Designing a nanobody against the loops of a high-potential iron-sulfur protein

How does a binder hold on to a surface made mostly of loops? That was the problem posed by this site on a high-potential iron-sulfur protein. Its backbone and small polar side chains needed new hydrogen-bond partners wherever water was displaced, while the leucines, phenylalanine and methionine among them called for a close nonpolar fit.

The target sequence was: MKTSRRHFLMLSVGMSSSLMLSRIAFADTADTLSEADPKAQAVGYKEDASMVDKAKFPAYTAGQTCANCSLFQGKATDTYGGCTLFGDKQVAARGWCSSYSNM

The starting nanobody was: EVQLVESGGGLVQPGGSLRLSCAASGFTIDKYTTSWVRQAPGKGLEWIGRININGNPAYNPSLESLVTISRDNSKNTLYLQMNSLRAEDTATYYCARLDVTEYGYGGYHIYFVWGQGTTVTVSS

Folding the sequences together gives this model.
Amino acid sequence: MKTSRRHFLMLSVGMSSSLMLSRIAFADTADTLSEADPKAQAVGYKEDASMVDKAKFPAYTAGQTCANCSLFQGKATDTYGGCTLFGDKQVAARGWCSSYSNM
Amino acid sequence: EVQLVESGGGLVQPGGSLRLSCAASGFTIDKYTTSWVRQAPGKGLEWIGRININGNPAYNPSLESLVTISRDNSKNTLYLQMNSLRAEDTATYYCARLDVTEYGYGGYHIYFVWGQGTTVTVSS
């Protein structure tokens, strides 16, 4: 089974459905930063800013998210985008970490 | 040598508009996040907004309806358009390049290369 880009346009499948199942995460195939990643843990990264432990990170203020961070590389409307700190990894736009900057 | 040089400041009447420029040299403007920041007399720094490497702007919500950040990569220049200016917009306006240096796993320094600033006075 060829894995050309038409798999997204014409999947019906009859064949190799497992390839399309691997491709279900294709918009998320940008390698997303895991909260378990050691670099993520070093800065307290959460995919959802509302889950930030304010006792551990007292500088966190409601409203701070990757979407309005100086280091975020996506559009304001993106669900995920790049971040200067994490190279090729994608961060959640609604997330937060302790390196948050609005400068 | 990395330099950022702001220009376009001056005296403007309330309700007026002004476009500031930030000419970059020593680096390519679209390879870094760049920001506009201002400092009113006797006040701290106030972030206006930034434009990231991919050209996506983000703004201070209190200023978002009054300002637009853009860049012209062929001129290596960042712009700030300001409209409906008020006396409280009197300030020195700076552009800045965001730099990040990684120290070991999980350690980062975030710092800025600043321009000299251009002064905007909004007065009758």

Numbering ran sequentially along each chain, without an antibody scheme. Every structure and every effect on binding described here came from computation, and none from experiment.

In the starting model, the nanobody's CDR2 loop supplied most of the hydrogen bonds, with Arg50, Asn52 and Asn54 addressing the target backbone at Cys69 and from Phe72 to Gly74. CDR3 laid largely nonpolar side chains over the target's Leu71, Leu85 and their neighbours. The target's terminal Met103 sat among the binder's Trp47, Phe112 and Trp114. This design began as the current lead, and a script chose the substitutions at each step.

The first step changed Ile53 to Val in CDR2, and predicted binding stayed about the same. Isoleucine had bonded to the target's Gln73 through its own backbone, whereas valine simply rested against that residue. The smaller branched side chain seemed tolerable, but it was not carried forward.

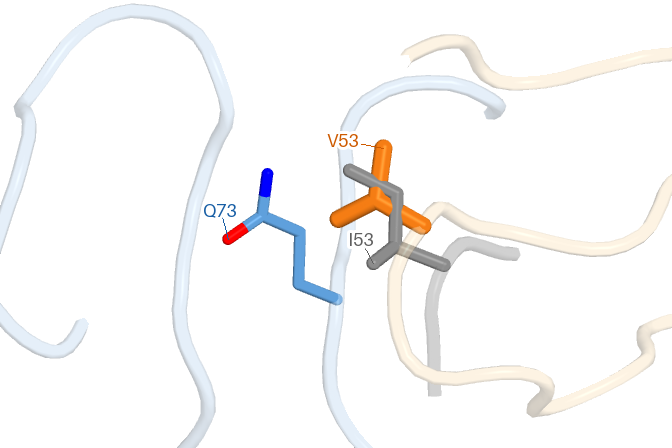
Ile53 to Val beside target Gln73, with the old side chain gray, the new one orange and the target blue. These views use one predicted model apiece and draw its polar contacts as dashes; the text follows the consensus of the predictions, so the two can differ.

Two CDR3 substitutions, Gly106 to Ile and Ile110 to Ala, gave a poorer predicted binder. Gly106 had grazed the target's helical Ala42 and Val43, and Ile110 had covered its Leu71 and Ser99. The variant could not be placed reliably, so crowding at one position and a gap at the other remained only possibilities.

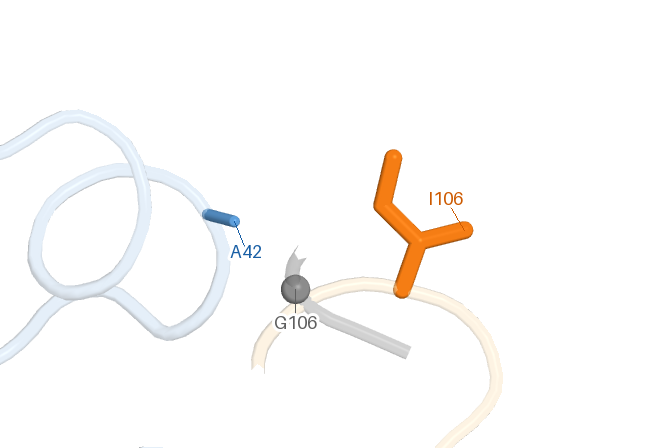
Gly106 to Ile near target Ala42, with the variant laid onto the earlier design's pose.

Changing Leu98 to Asn, also in CDR3, made the nanobody a poorer predicted binder. Leucine had lain against the target's Ser70 and Leu71. Asparagine is similar in size but polar, and its amide may have been costly to bury there, although no dependable model showed where it went.

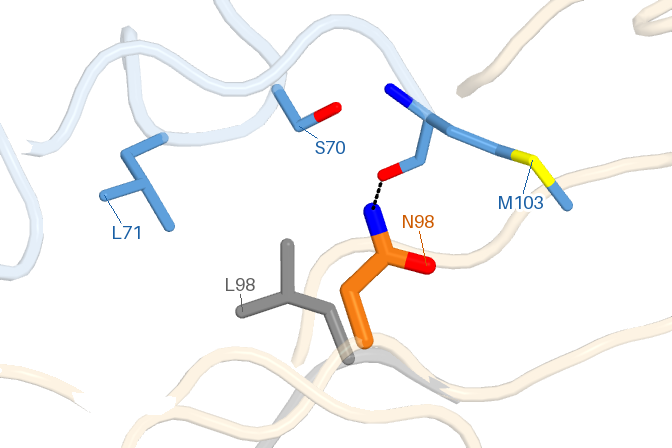
Leu98 to Asn among target Ser70, Leu71 and Met103.

With Asn56 to Gln in CDR2, the design was neither a better nor a poorer predicted binder. Both amides lay along the target's Gly74 and Lys75, suggesting room for the extra methylene. The binder's Thr33 gained a hydrogen bond to target Gln73, without evident benefit, and the current lead stood.

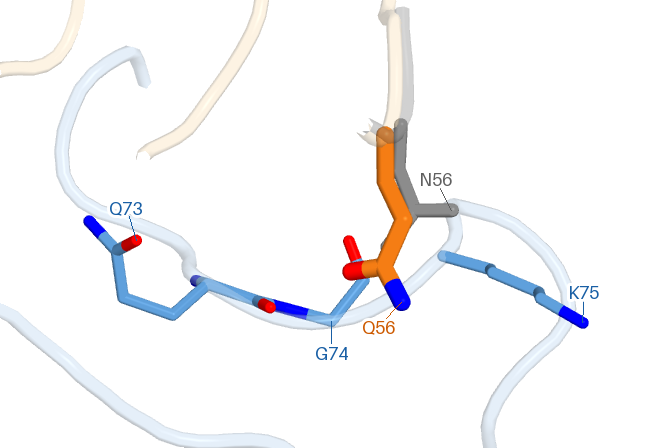
Asn56 to Gln beside target Gln73, Gly74 and Lys75.

The next step paired Ser35 to Gly in CDR1 with Arg50 to Thr in CDR2 and yielded a comparable predicted binder. Serine's hydrogen bond to the backbone of target Met103 disappeared, as did arginine's to Cys69 and Phe72. However, Thr50 now touched Met103, and the binder's Ile110 reached target Ser101. New packing may have offset the lost bonds, but the pair was not kept.

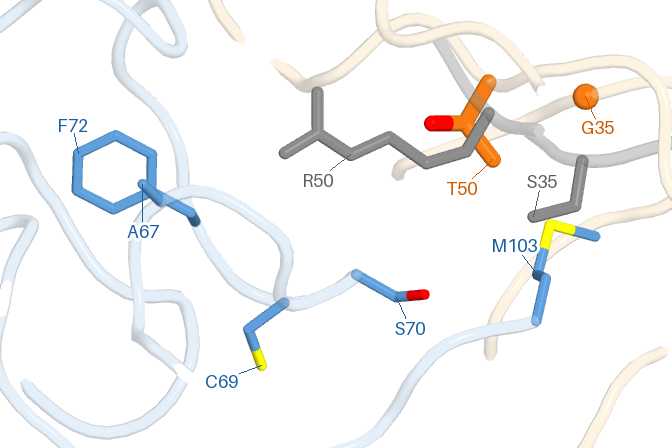
Arg50 to Thr and Ser35 to Gly near target Cys69, Phe72 and Met103.

Together, Asn56 to Asp in CDR2 and Val100 to Ala and Phe112 to Asn in CDR3 produced a far poorer predicted binder. The original residues had met the target at Gly74 and Lys75, at Thr84 and Leu85, and at Met103, respectively. Stripping nonpolar surface from two patches was a plausible cause, but with no trustworthy complex and a new charge as well, the blame could not be divided.

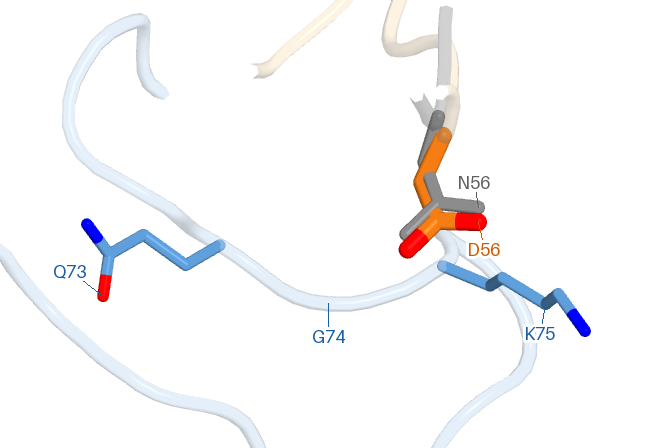
Asn56 to Asp alongside target Gln73, Gly74 and Lys75.

Lengthening Asn54 to Gln in CDR2 left predicted binding essentially level. A hydrogen bond to the backbone of target Gln73 gave way to packing against the same residue, so that particular bond appeared replaceable. Asparagine stayed.

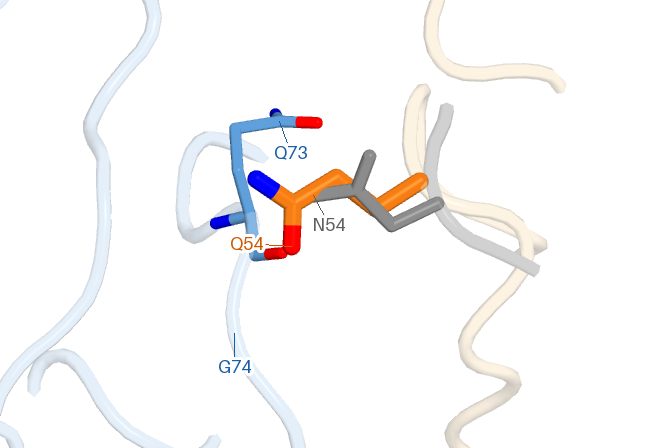
Asn54 to Gln next to target Gln73 and Gly74.

Ile53 to Val returned in CDR2, now with Leu98 to Ile and Val100 to Pro in CDR3, and the result was a poorer predicted binder. Its position on the target was uncertain. Since Val53 alone had been neutral, suspicion fell on the CDR3 pair. Moving the side-chain branch could have spoiled the fit at target Ser70 and Leu71, and proline could have bent the loop beside Thr84 and Leu85.

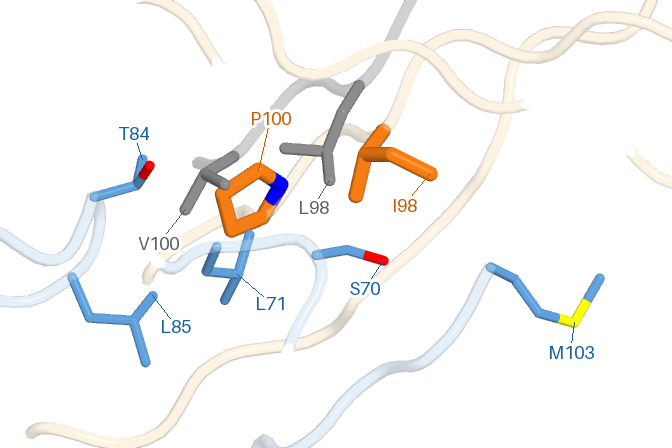
Val100 to Pro and Leu98 to Ile near target Ser70, Leu71, Thr84 and Leu85.

The combination of Arg50 to Val and Asn56 to Leu in CDR2 with Gly106 to Val in CDR3 was a far poorer predicted binder. No convincing arrangement emerged. Valine's side chain could not replace arginine's bonds to the target backbone, yet the Thr50 variant had survived losing them. Leucine beside target Lys75, or bulk near Ala42 and Val43, may therefore have contributed.

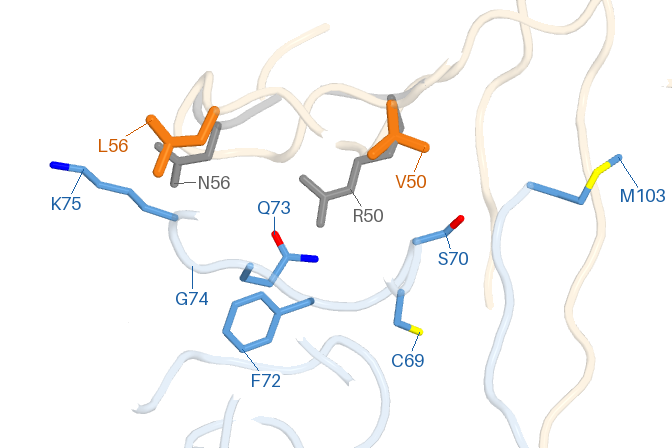
Asn56 to Leu and Arg50 to Val near target Cys69, Phe72, Gly74 and Lys75, with the variant laid onto the earlier design's pose.

Within CDR3, Val100 to Tyr, Tyr108 to Ile and Ile110 to His added up to a poorer predicted binder. The binder's Val100 and Tyr108 had both leaned on target Leu85, the tyrosine also bonding to its backbone, while Ile110 had met target Leu71. The new shapes and polarity perhaps suited those leucines less well, though the modelled complex was too uncertain to tell.

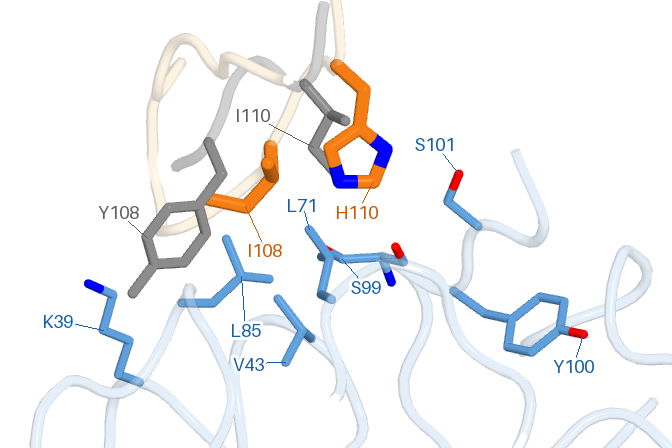
Ile110 to His and Tyr108 to Ile near target Val43, Leu71, Leu85 and Ser99.

Then came Ile53 to Met in CDR2 and Phe112 to Tyr in CDR3, which made a better predicted binder and became the current lead. Methionine kept the backbone bond to target Gln73 and added packing against it. Tyrosine preserved the ring's contact with target Met103 while offering a hydroxyl, and a hydrogen bond formed to Ser101. Elsewhere, the binder's Thr33 and Trp47 gained bonds to target Gln73 and Asn102, respectively. Each substitution built on an existing contact, and neither could be credited alone.

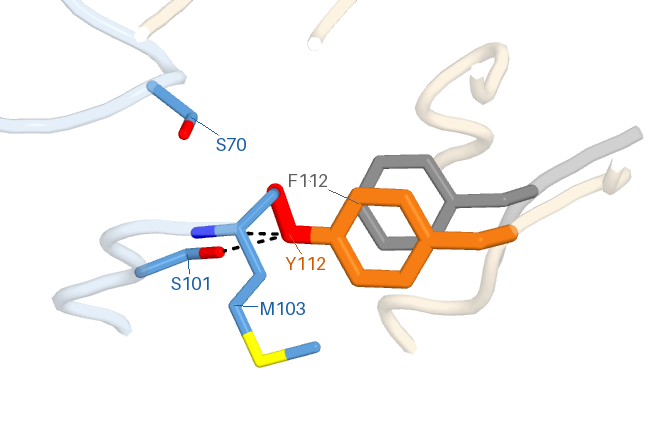
Phe112 to Tyr among target Ser70, Ser101 and Met103.

On that background, Ser35 to Lys in CDR1 gave a far better predicted binder and was carried forward. The contacts did not readily explain so large a gain, since serine in the current lead had only brushed target Met103, and lysine did likewise. The binder's Arg50 and Ala58 settled against Met103, while Thr33 and Trp47 lost contacts. Attraction between lysine and the target's terminal carboxylate was conceivable, but only a guess.

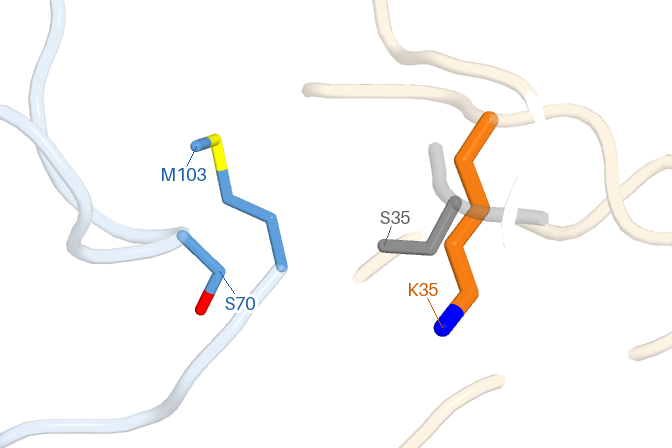
Ser35 to Lys near target Ser70 and Met103.

Ala58 to His in CDR2, joined by Ile110 to Leu and Tyr111 to Ser in CDR3, left a poorer predicted binder. Histidine exchanged alanine's contact with target Met103 for a bond to the Gly74 backbone and contact with Ala76. Leu110 held target Leu71 but let go of Ser101. Position 111 had no persistent target contact in either form, so any effect there was presumably indirect, perhaps through the shape of the loop.

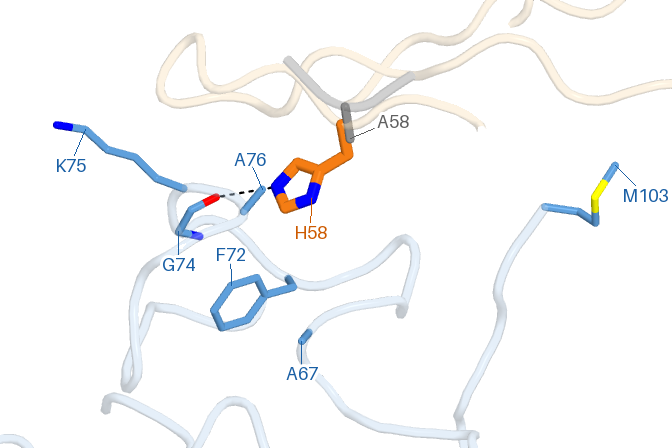
Ala58 to His near target Phe72, Gly74, Ala76 and Met103.

When Ala58 to His and Ile110 to Leu were combined with the CDR1 reversal Lys35 to Ser, the design was a better predicted binder and took over as the current lead. His58 again bonded to the backbone of target Gly74, now resting against both Phe72 and Ala76, and Leu110 covered target Leu71. The binder's Ser35 and Trp47 bonded to the target backbone at Met103, and Arg50 did so at Asn68 and Cys69. The contrast with the preceding step suggested that the shared pair needed Ser35, Tyr111 or both.

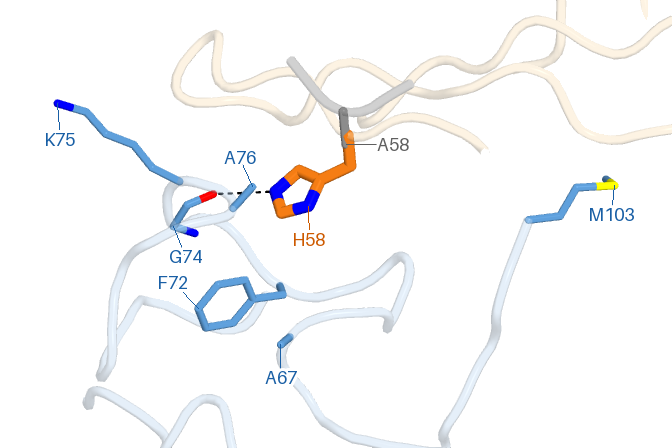
Ala58 to His with target Ala67, Phe72, Gly74 and Ala76.

Enlarging Leu98 to Tyr in CDR3 resulted in a far poorer predicted binder. Leucine by now touched only target Ser70, whereas tyrosine also reached Leu71 and bonded to Ser101. But the binder's Leu110 lost Leu71, and Trp47 lost its bond to target Met103. The ring seemed to win its contacts at the expense of other residues.

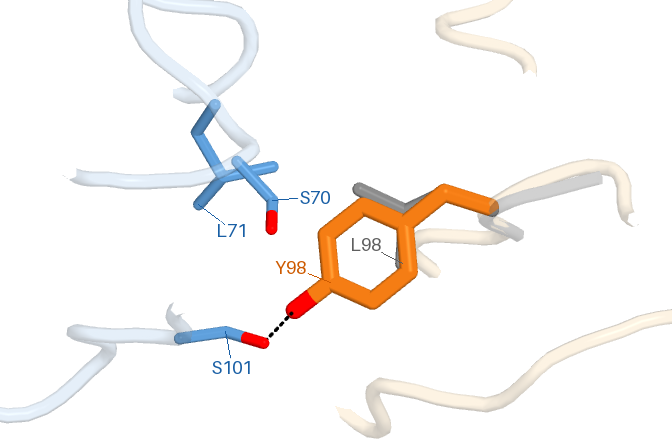
Leu98 to Tyr among target Ser70, Leu71 and Ser101.

Met53 to Asn and Asn56 to Gln in CDR2, made with Tyr108 to Trp in CDR3, yielded a poorer predicted binder. Both CDR2 positions lost hydrogen bonds to target Gln73, and Gln56 merely skimmed Lys75 and Ala76. Tryptophan retained target Leu85 but not Val43. Gln56 had been harmless earlier, but Asn56 had since acquired its bond to Gln73, so there may have been more to lose.

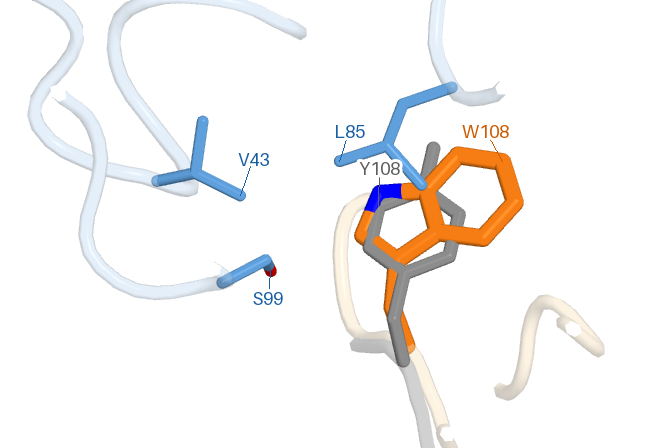
Tyr108 to Trp beside target Val43, Leu85 and Ser99.

Arg50 to Ile, alone in CDR2, made the design a far poorer predicted binder. Arginine had bridged the target backbone at Asn68, Cys69 and Asn102, and isoleucine retained only the contact with Ser70. The binder's Ser35, Trp47 and Tyr112 also lost bonds to the target's tail. Threonine had been tolerated here earlier, alongside Gly35, so either arginine had become more central or isoleucine was a less suitable replacement.

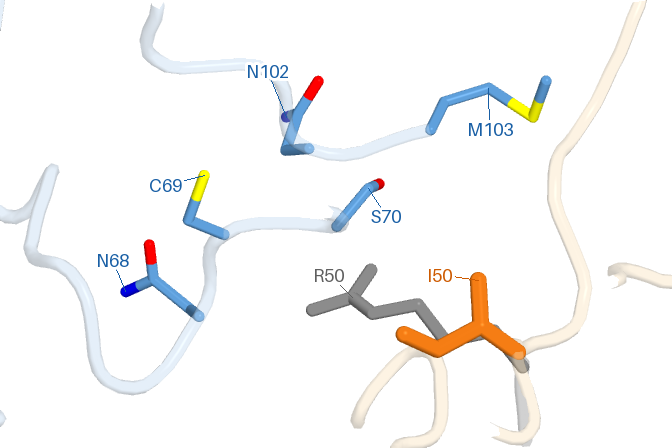
Arg50 to Ile near target Asn68, Cys69, Ser70, Asn102 and Met103.

The best design overall thus carried Ile53 to Met, Ala58 to His, Ile110 to Leu and Phe112 to Tyr. It was a far better predicted binder than the start, with a confidently modelled interface.

Its sequence was: EVQLVESGGGLVQPGGSLRLSCAASGFTIDKYTTSWVRQAPGKGLEWIGRINMNGNPHYNPSLESLVTISRDNSKNTLYLQMNSLRAEDTATYYCARLDVTEYGYGGYHLYYVWGQGTTVTVSS

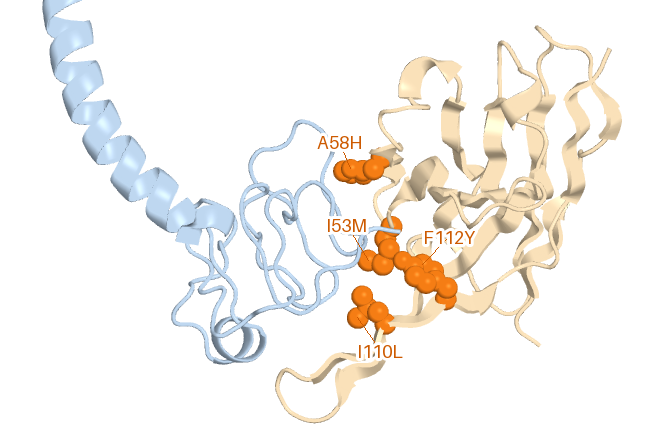
The whole final complex, with the target pale blue, the binder pale orange and side chains that differ from the start as orange spheres.

So what did this target want? The predictions favored polar side chains able to reach its loop backbone: the binder's Arg50 across target Asn68, Cys69 and Asn102, and its Asn52, Asn54, Asn56 and His58 along target Phe72 to Ala76, supported by Met53. Around the target's terminal Met103, they favored an aromatic enclosure of Trp47, Tyr112 and Trp114, with Ser35 bonding to the backbone, although Lys35 had served well in one setting. In CDR3, they favored leucines at 98 and 110 over target Ser70 and Leu71, and Tyr108 against target Val43 and Leu85.

They argued most directly against a small amide or a bulky ring at binder position 98, and against isoleucine at 50. More tentatively, since the substitutions came in groups, they favored leaving Val100, Gly106 and Tyr111 alone. Above all, they favored new contacts that left the surrounding hydrogen bonds largely intact.